# Reading a Nanobody Interface, One Variant at a Time

The surface in play here is a patch of loops on a putative secreted protein from Duffyella gerundensis. Target residues T68 to G70 form one edge, Y106 to I109 another, and the stretch from E132 to T141 runs through the middle, with P133, L134 and L135 as its greasy heart. Acidic D128, E132 and D163 sit around it. The binder is a nanobody that covers this patch mostly with its long CDR3 loop, helped by CDR1. Every structure and every binding result below is computed, not measured.

Target sequence: MKNSVKASLVSGLFIAMGTFSQVQAEDVAGGTVRFLGTVVNGACAVDAGDVDKVVQMGQVRVADFNGTAGTPAKLRQDVDIKLLDCDTSVAQTAAVTFKGTGSPGYNGILSAGFGAGAATGVGIQLFDTTGEPLLLNTRSTATQLIDGTNTLHFRAGYISVSDTVTPGNADATATFDITYA

Starting nanobody, the first incumbent: EVQLQASGGGFVQPGGSLRLSCAASGYTFSDYAMGWFRQAPGKEREFVSAISSGSGGKTYYADSVKGRFTISRDNSKNTVYLQMNSLRAEDTATYYCAPFIFLNSRTQIGYGQYWGQGTQVTVSS

Numbering simply counts along each chain.

## 1. Y32D, F102W, G110Q

In the incumbent, CDR1's Y32 rests on target N107 and L135 and hydrogen-bonds to the backbone of L136. In CDR3, F102 covers target A69, G70, Y106 and V161, while G110 only grazes P133. Our model estimates that Y32D, F102W and G110Q together diminish binding, so the incumbent stays. The new side chains have no reliable placement. Aspartate, small and charged, probably cannot replace tyrosine's aromatic contact.

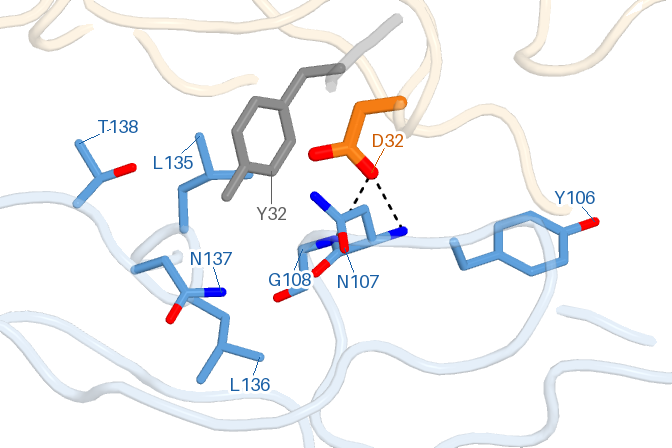
Y32D beside target residues N107, L135 and L136, with the old side chain gray, the new one orange and the target blue. Only one of the repeated predictions is pictured each time, with dashes for its possible hydrogen bonds; the discussion ignores those that don't recur across predictions.

## 2. Y27W, I101L, Y114L

Y27, in CDR1, lightly brushes target T138. CDR3's I101 nestles against target I109, P133, L134 and L135, and Y114 touches S140 and hydrogen-bonds to its backbone. Per the model, binding after Y27W, I101L and Y114L moves downward relative to the incumbent, which is kept. The model cannot place the new contacts with confidence. One likely cost is at 114, where leucine has no polar group to keep the hydrogen bond.

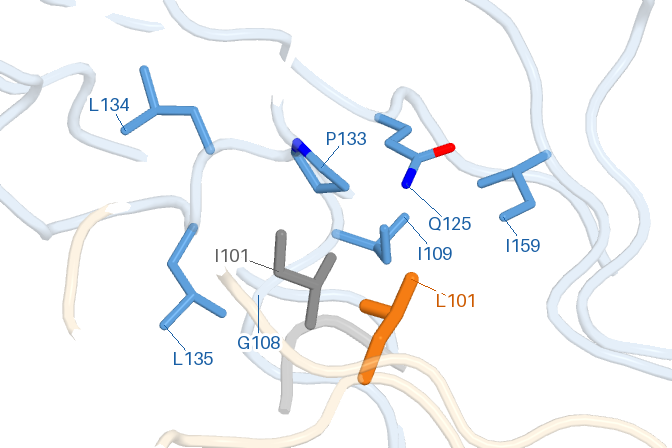
I101L beside target residues I109, P133, L134 and L135.

## 3. F100T, G110S, Y114F

All three positions are in CDR3. F100 has only a marginal contact with target L135, G110 a marginal one with P133, and Y114 holds S140 as before. Were the binder to take on F100T, G110S and Y114F, the predicted result would be a loss of binding. The incumbent remains, and the variant's contacts stay unresolved. Phenylalanine keeps tyrosine's ring but lacks its hydroxyl, so the hydrogen bond to S140 is probably lost.

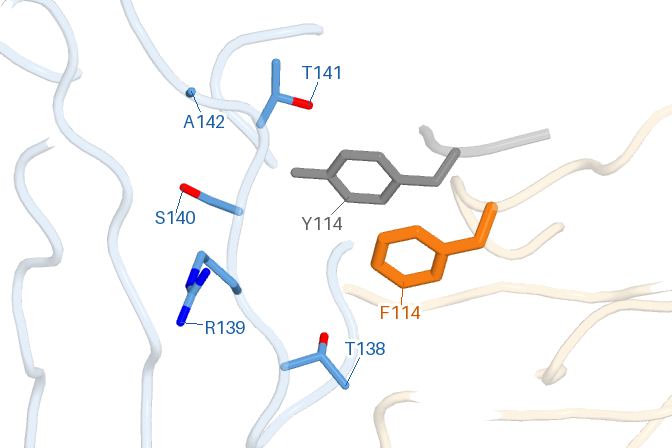
Y114F beside target residues T138, R139, S140 and T141.

## 4. Y27L, Y32N, L103Y

Here both CDR1 tyrosines change: Y27, near target T138, and Y32, against N107, L135 and L136. In CDR3, L103 sits at the fringe of target Y106. Incorporating Y27L, Y32N and L103Y is predicted to reduce affinity, and the incumbent holds. No trustworthy new contacts emerge. Asparagine is smaller than tyrosine and not aromatic, so it likely covers N107 and L135 less well.

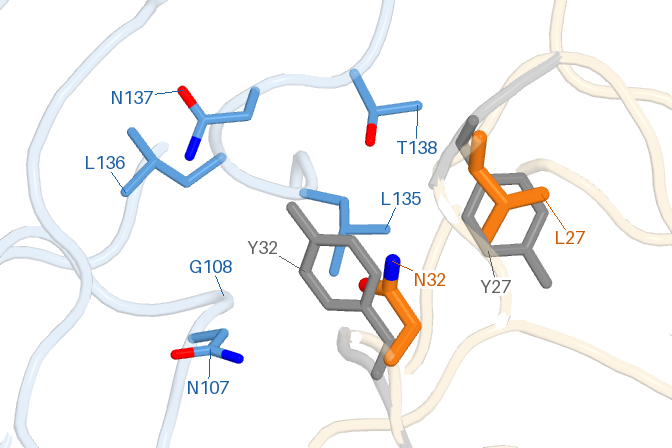
Y32N and Y27L, laid onto the earlier design's pose, beside target residues N107, L135, L136 and T138.

## 5. Y32F, L103R, R106N

Y32F removes only a hydroxyl, the group behind Y32's hydrogen bond to the L136 backbone. L103R puts a positive charge near target Y106. R106N replaces a CDR3 arginine that touches T68 and forms a salt bridge with target D163. Our model estimates that this trio diminishes binding, leaving the incumbent in place. The new contacts are too uncertain to read. Neutral asparagine cannot form the salt bridge to D163, which may contribute.

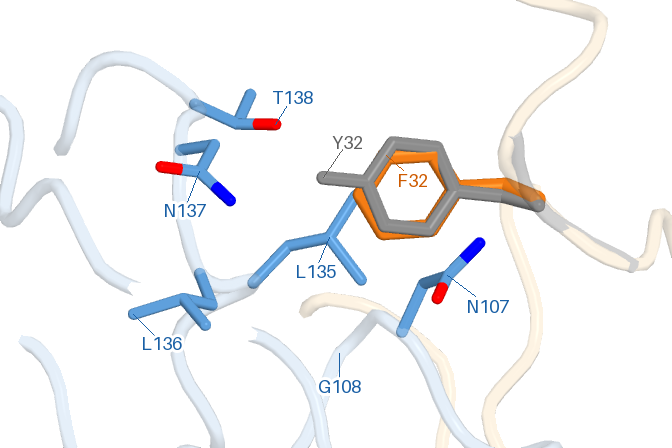
Y32F, laid onto the earlier design's pose, beside target residues N107, L135, L136 and T138.

## 6. L103F, Y111D, Y114W

CDR3's Y111 lies over target P133, L134 and L135 and hydrogen-bonds to the backbone of R139. L103 skims Y106, and Y114 holds S140. Per the model, binding after L103F, Y111D and Y114W moves downward, and the incumbent stays. Again the model settles on no dependable contacts. A charged aspartate is probably a poor match for the nonpolar P133 to L135 stretch.

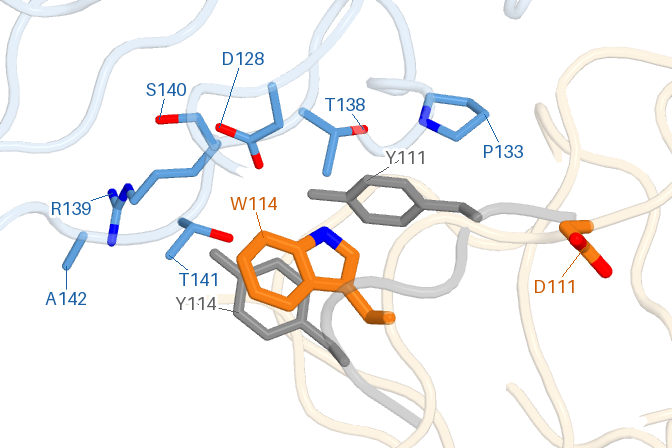
Y111D and Y114W, laid onto the earlier design's pose, beside target residues D128, P133, R139 and S140.

## 7. I101T, L103V, T107N

I101 still covers target I109, P133, L134 and L135, L103 still skims Y106, and T107 rests on G70. Were the binder to take on I101T, L103V and T107N, the predicted result would be a large improvement in binding. All three mutations are carried forward in a new incumbent.

T101 now contacts target Q125 and L135 and hydrogen-bonds to Q125. N107 stays on G70 and adds a hydrogen bond to the A69 backbone. V103 changes little. Elsewhere, Y111 gains a hydrogen bond to D128 while Q113 loses its contact with that residue. Residue 101 also gives up nonpolar contacts, so this mixed picture does not fully explain so large a gain.

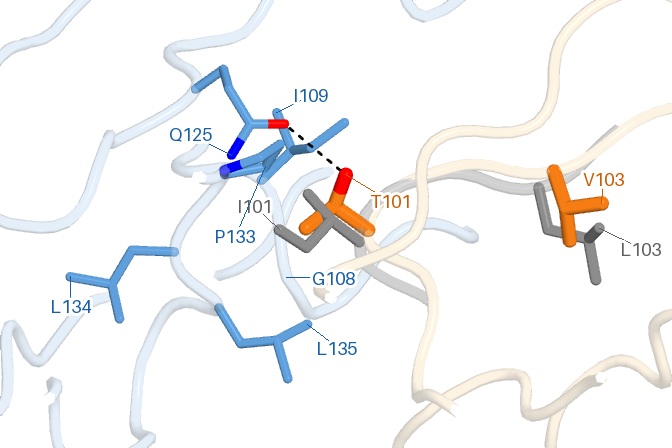
I101T and L103V beside target residues I109, Q125, P133 and L135.

## 8. F100M, V103F, G112Q

All three CDR3 positions are peripheral: F100 lightly meets target L135, V103 meets Y106, and G112 meets E132. Incorporating F100M, V103F and G112Q is nevertheless predicted to reduce affinity sharply, and the incumbent stays. The variant's contacts cannot be placed reliably, and the slight old ones do not explain the size of the drop.

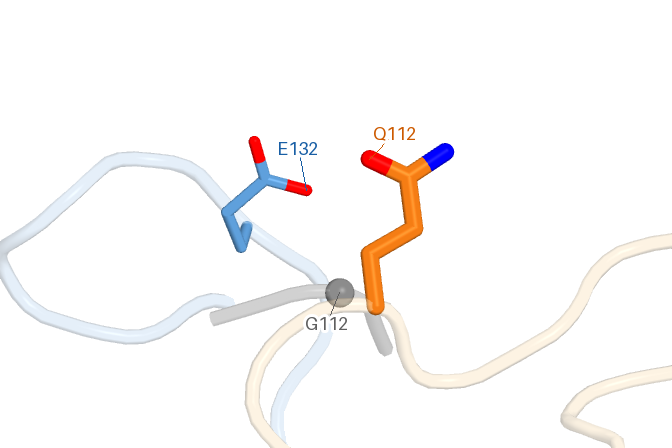
G112Q beside target residue E132.

## 9. T101L, N107T, Y111S

T101 hydrogen-bonds to target Q125, N107 to the A69 backbone, and Y111 to D128. Y111 also covers E132, P133, L134 and L135. Our model estimates that T101L, N107T and Y111S together boost binding by a large margin. All three become part of the new incumbent.

L101 now reaches target G108, I109, Q125 and L135. T107 keeps G70 but loses the bond to A69. S111 touches L135 and hydrogen-bonds to the P133 backbone. Q113 gains hydrogen bonds to D128 and to the P133 backbone, while Y114 gains contact with T138 but gives up its bond to S140. Nonpolar leucine against I109 and L135 is one plausible contributor, though the three mutations are not separated.

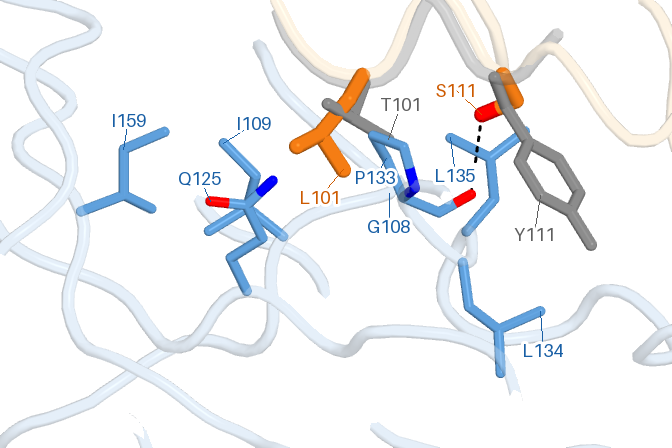
T101L and Y111S beside target residues G108, I109, Q125, P133 and L135.

## 10. Y27E, F102R, R106T

Y27 still only grazes target T138. F102 covers A69, G70, Y106 and I109, and R106 holds its salt bridge with D163. Per the model, binding after Y27E, F102R and R106T moves steeply downward, so the incumbent is unchanged. No new contact can be trusted. Threonine carries no charge to pair with D163, a likely part of the loss.

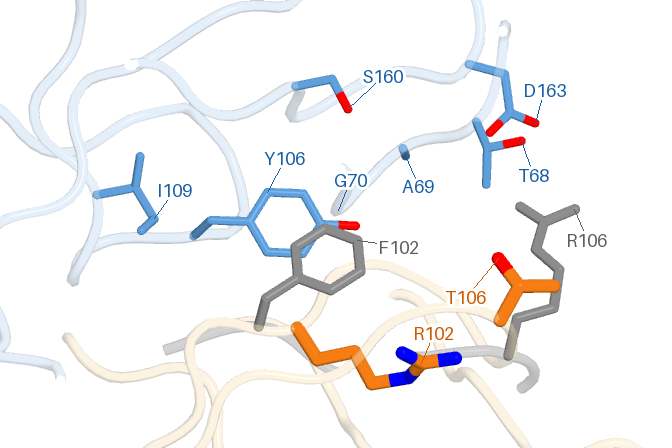
F102R and R106T beside target residues A69, G70, Y106, I109 and D163.

## 11. Y32F, P99V, Q113L

Y32 now touches target N107, G108 and L135 and hydrogen-bonds to T138 and the L136 backbone. In CDR3, P99 rests on L135, and Q113 contacts E132 while hydrogen-bonding to D128 and the P133 backbone. Were the binder to take on Y32F, P99V and Q113L, the predicted result would be a severe loss of binding. The incumbent stays, and the new arrangement is unresolved. Leucine cannot make glutamine's hydrogen bonds, which may matter here.

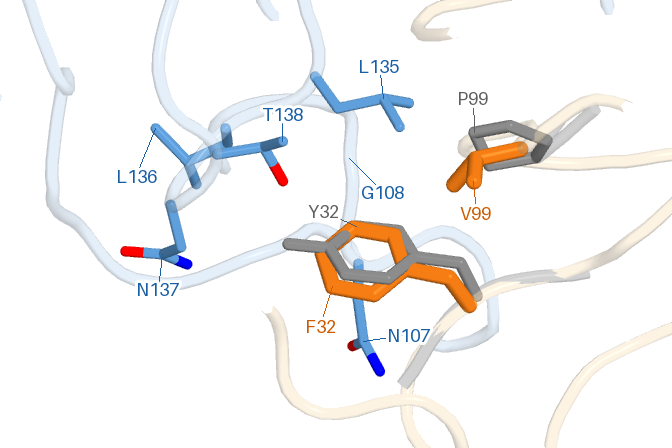
Y32F and P99V, laid onto the earlier design's pose, beside target residues N107, G108, L135 and T138.

## 12. Y32F, F100Y, N104H

Y32 has the contacts just described, F100 only skims target L135, and CDR3's N104 only skims A69. Incorporating Y32F, F100Y and N104H is predicted to reduce affinity greatly, and the incumbent holds.

This time the contacts are readable. F32 keeps N107, G108 and L135 and touches T138, but both hydrogen bonds are gone. H104 sits more firmly on A69, and Y100 changes little. T107 regains a bond to the A69 backbone, F102 reaches V161 and Y114 reaches L135, while I109 loses P133 and S111 its bond to the P133 backbone. These gains and losses do not explain so large a drop.

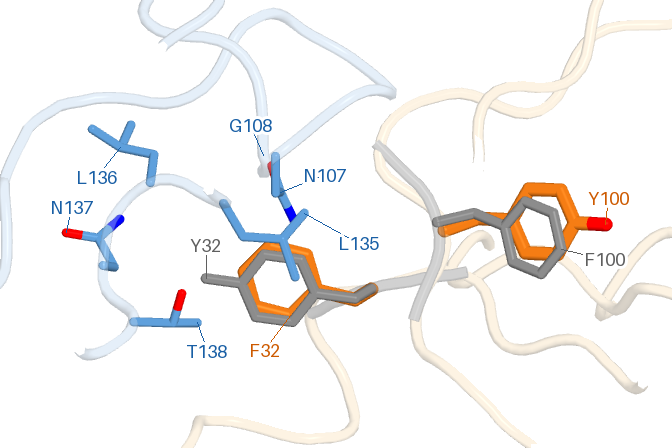
Y32F and F100Y beside target residues N107, G108, L135, L136 and T138.

## 13. Y32F, F102M, R106Q

Y32 bonds to target T138 and the L136 backbone, F102 covers A69, G70, Y106 and I109, and R106 pairs with D163. Our model estimates that Y32F, F102M and R106Q together diminish binding, so the incumbent remains. F32 keeps N107, G108 and L135 without the hydrogen bonds. M102 trades A69 for V161, and T107 gains a bond to the A69 backbone. Q106 merely skims T68; being neutral, it loses the salt bridge, a probable cost.

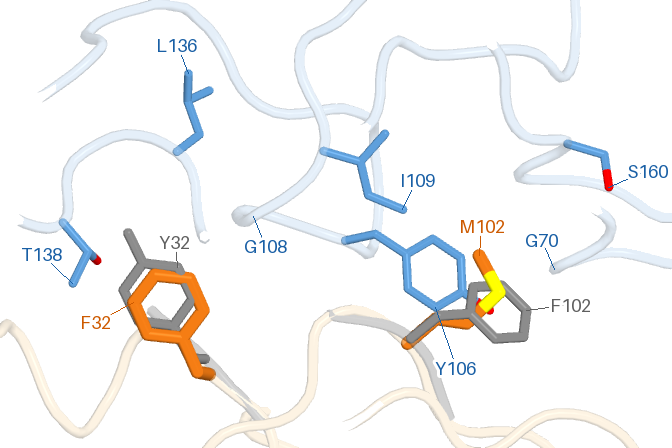
Y32F and F102M beside target residues G70, Y106, G108, I109 and T138.

## 14. L101W, G110I, S111F

L101 lies against target G108, I109, Q125 and L135. G110 is a near miss at P133, and S111 touches L135 and hydrogen-bonds to the P133 backbone. Per the model, binding after L101W, G110I and S111F moves far downward, and the incumbent stays. The new contacts cannot be pinned down. All three side chains are much larger than those they replace, so crowding is a reasonable guess.

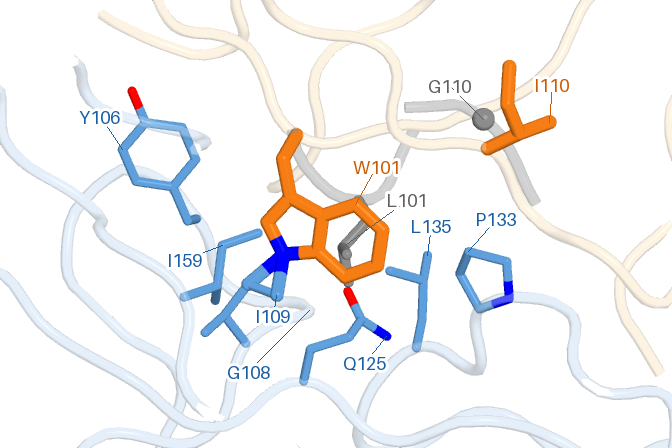
L101W and G110I beside target residues G108, I109, Q125, P133 and L135.

## 15. D31N, Y32F, S111Y

CDR1's D31 uses its own backbone to hydrogen-bond with target N107. Y32 and S111 have the contacts already described. Were the binder to take on D31N, Y32F and S111Y, the predicted result would be a marked loss of binding, and the incumbent is retained. The model offers no dependable new contacts. Since D31's bond does not come from its side chain, the old contacts give no clear reason for the fall.

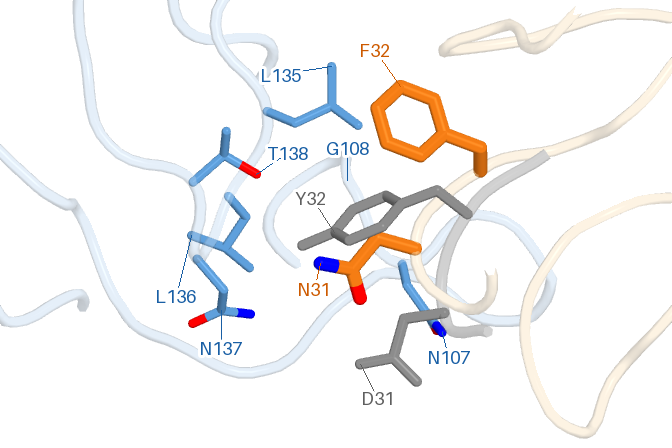
Y32F and D31N beside target residues N107, G108, L135, L136 and T138.

## 16. Y32F, S111T, G112R

Y32 again gives up its hydroxyl, S111 starts from L135 and the P133 backbone, and G112 starts with only a fleeting contact with target E132. Incorporating Y32F, S111T and G112R is predicted to boost affinity, and all three mutations enter a new incumbent.

F32 keeps target N107, G108 and L135 but loses its hydrogen bonds. T111 touches P133 and L135 without the old backbone bond, and L101 gains P133. R112 now contacts E132 and forms a salt bridge with it. That pairing of opposite charges is a plausible contributor, though no variant isolates it.

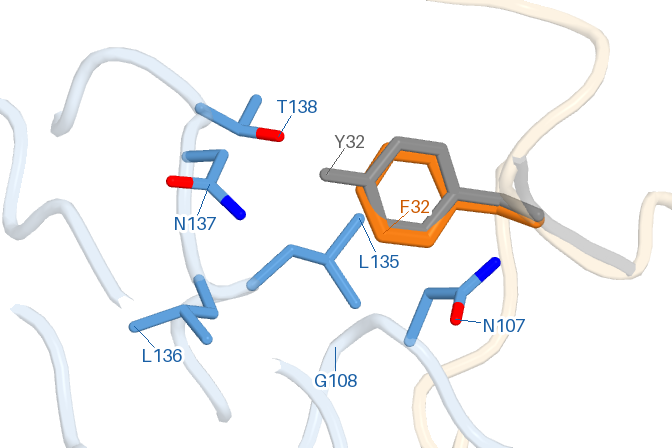
Y32F beside target residues N107, G108, L135, L136 and T138.

## 17. F32L, T107K, Y114S

F32 covers target N107, G108 and L135, T107 rests on G70, and Y114 touches T138 and hydrogen-bonds to the R139 backbone. Our model estimates that F32L, T107K and Y114S together diminish binding severely, so the incumbent stays. K107 keeps G70 and adds a hydrogen bond to its backbone, but L32 and S114 hold no lasting contact. L101 loses P133, and Q113 loses D128 and E132. Serine is probably too small to replace tyrosine's reach at 114.

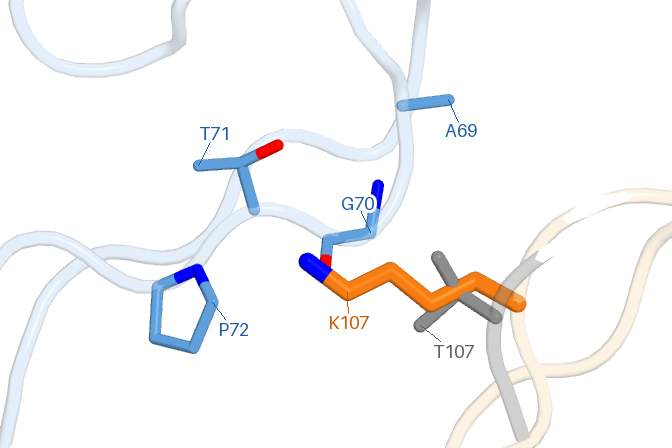
T107K beside target residues A69, G70, T71 and P72.

## The design that comes out on top

The best design overall is the incumbent set by Y32F, S111T and G112R. Against the starting nanobody it carries Y32F, I101L, L103V, Y111T and G112R, and it is predicted to bind far better.

Final sequence: EVQLQASGGGFVQPGGSLRLSCAASGYTFSDFAMGWFRQAPGKEREFVSAISSGSGGKTYYADSVKGRFTISRDNSKNTVYLQMNSLRAEDTATYYCAPFLFVNSRTQIGTRQYWGQGTQVTVSS

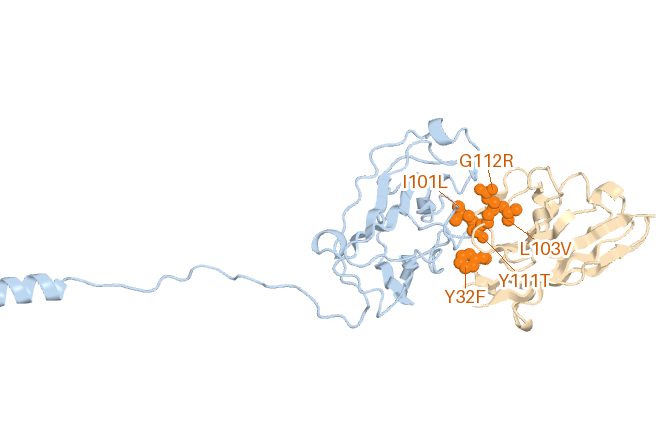
The whole final complex, with the target pale blue, the binder pale orange and the side chains that differ from the start shown as orange spheres.

## What this target wants from a binder

The predictions favor a nonpolar center with polar and charged contacts around it. Nearly every lesson keeps some doubt, because the mutations always came in threes.

At the center, leucine at 101 suits target I109, P133 and L135; it appears in the best design, although I101L also featured in a losing variant. P99 and F102 look worth keeping, since every variant that changed them lost. An aromatic residue is favored at 32: aspartate, asparagine and leucine appear only in losing variants, while phenylalanine has a mixed history. At 111, small polar serine and threonine appear in winning variants, whereas aspartate and larger aromatic replacements appear in losing ones.

Around the center, charge should oppose charge. Keep R106 for target D163, and favor arginine at 112 for E132. Keep Q113 for D128, E132 and the P133 backbone, and Y114 for the T138 to S140 stretch. A small, uncharged polar residue, threonine or asparagine, suits 107 beside G70.

What to avoid, on these predictions, is bulk at 110, an aromatic or charged side chain at 103, and any trade of R106 for a neutral residue.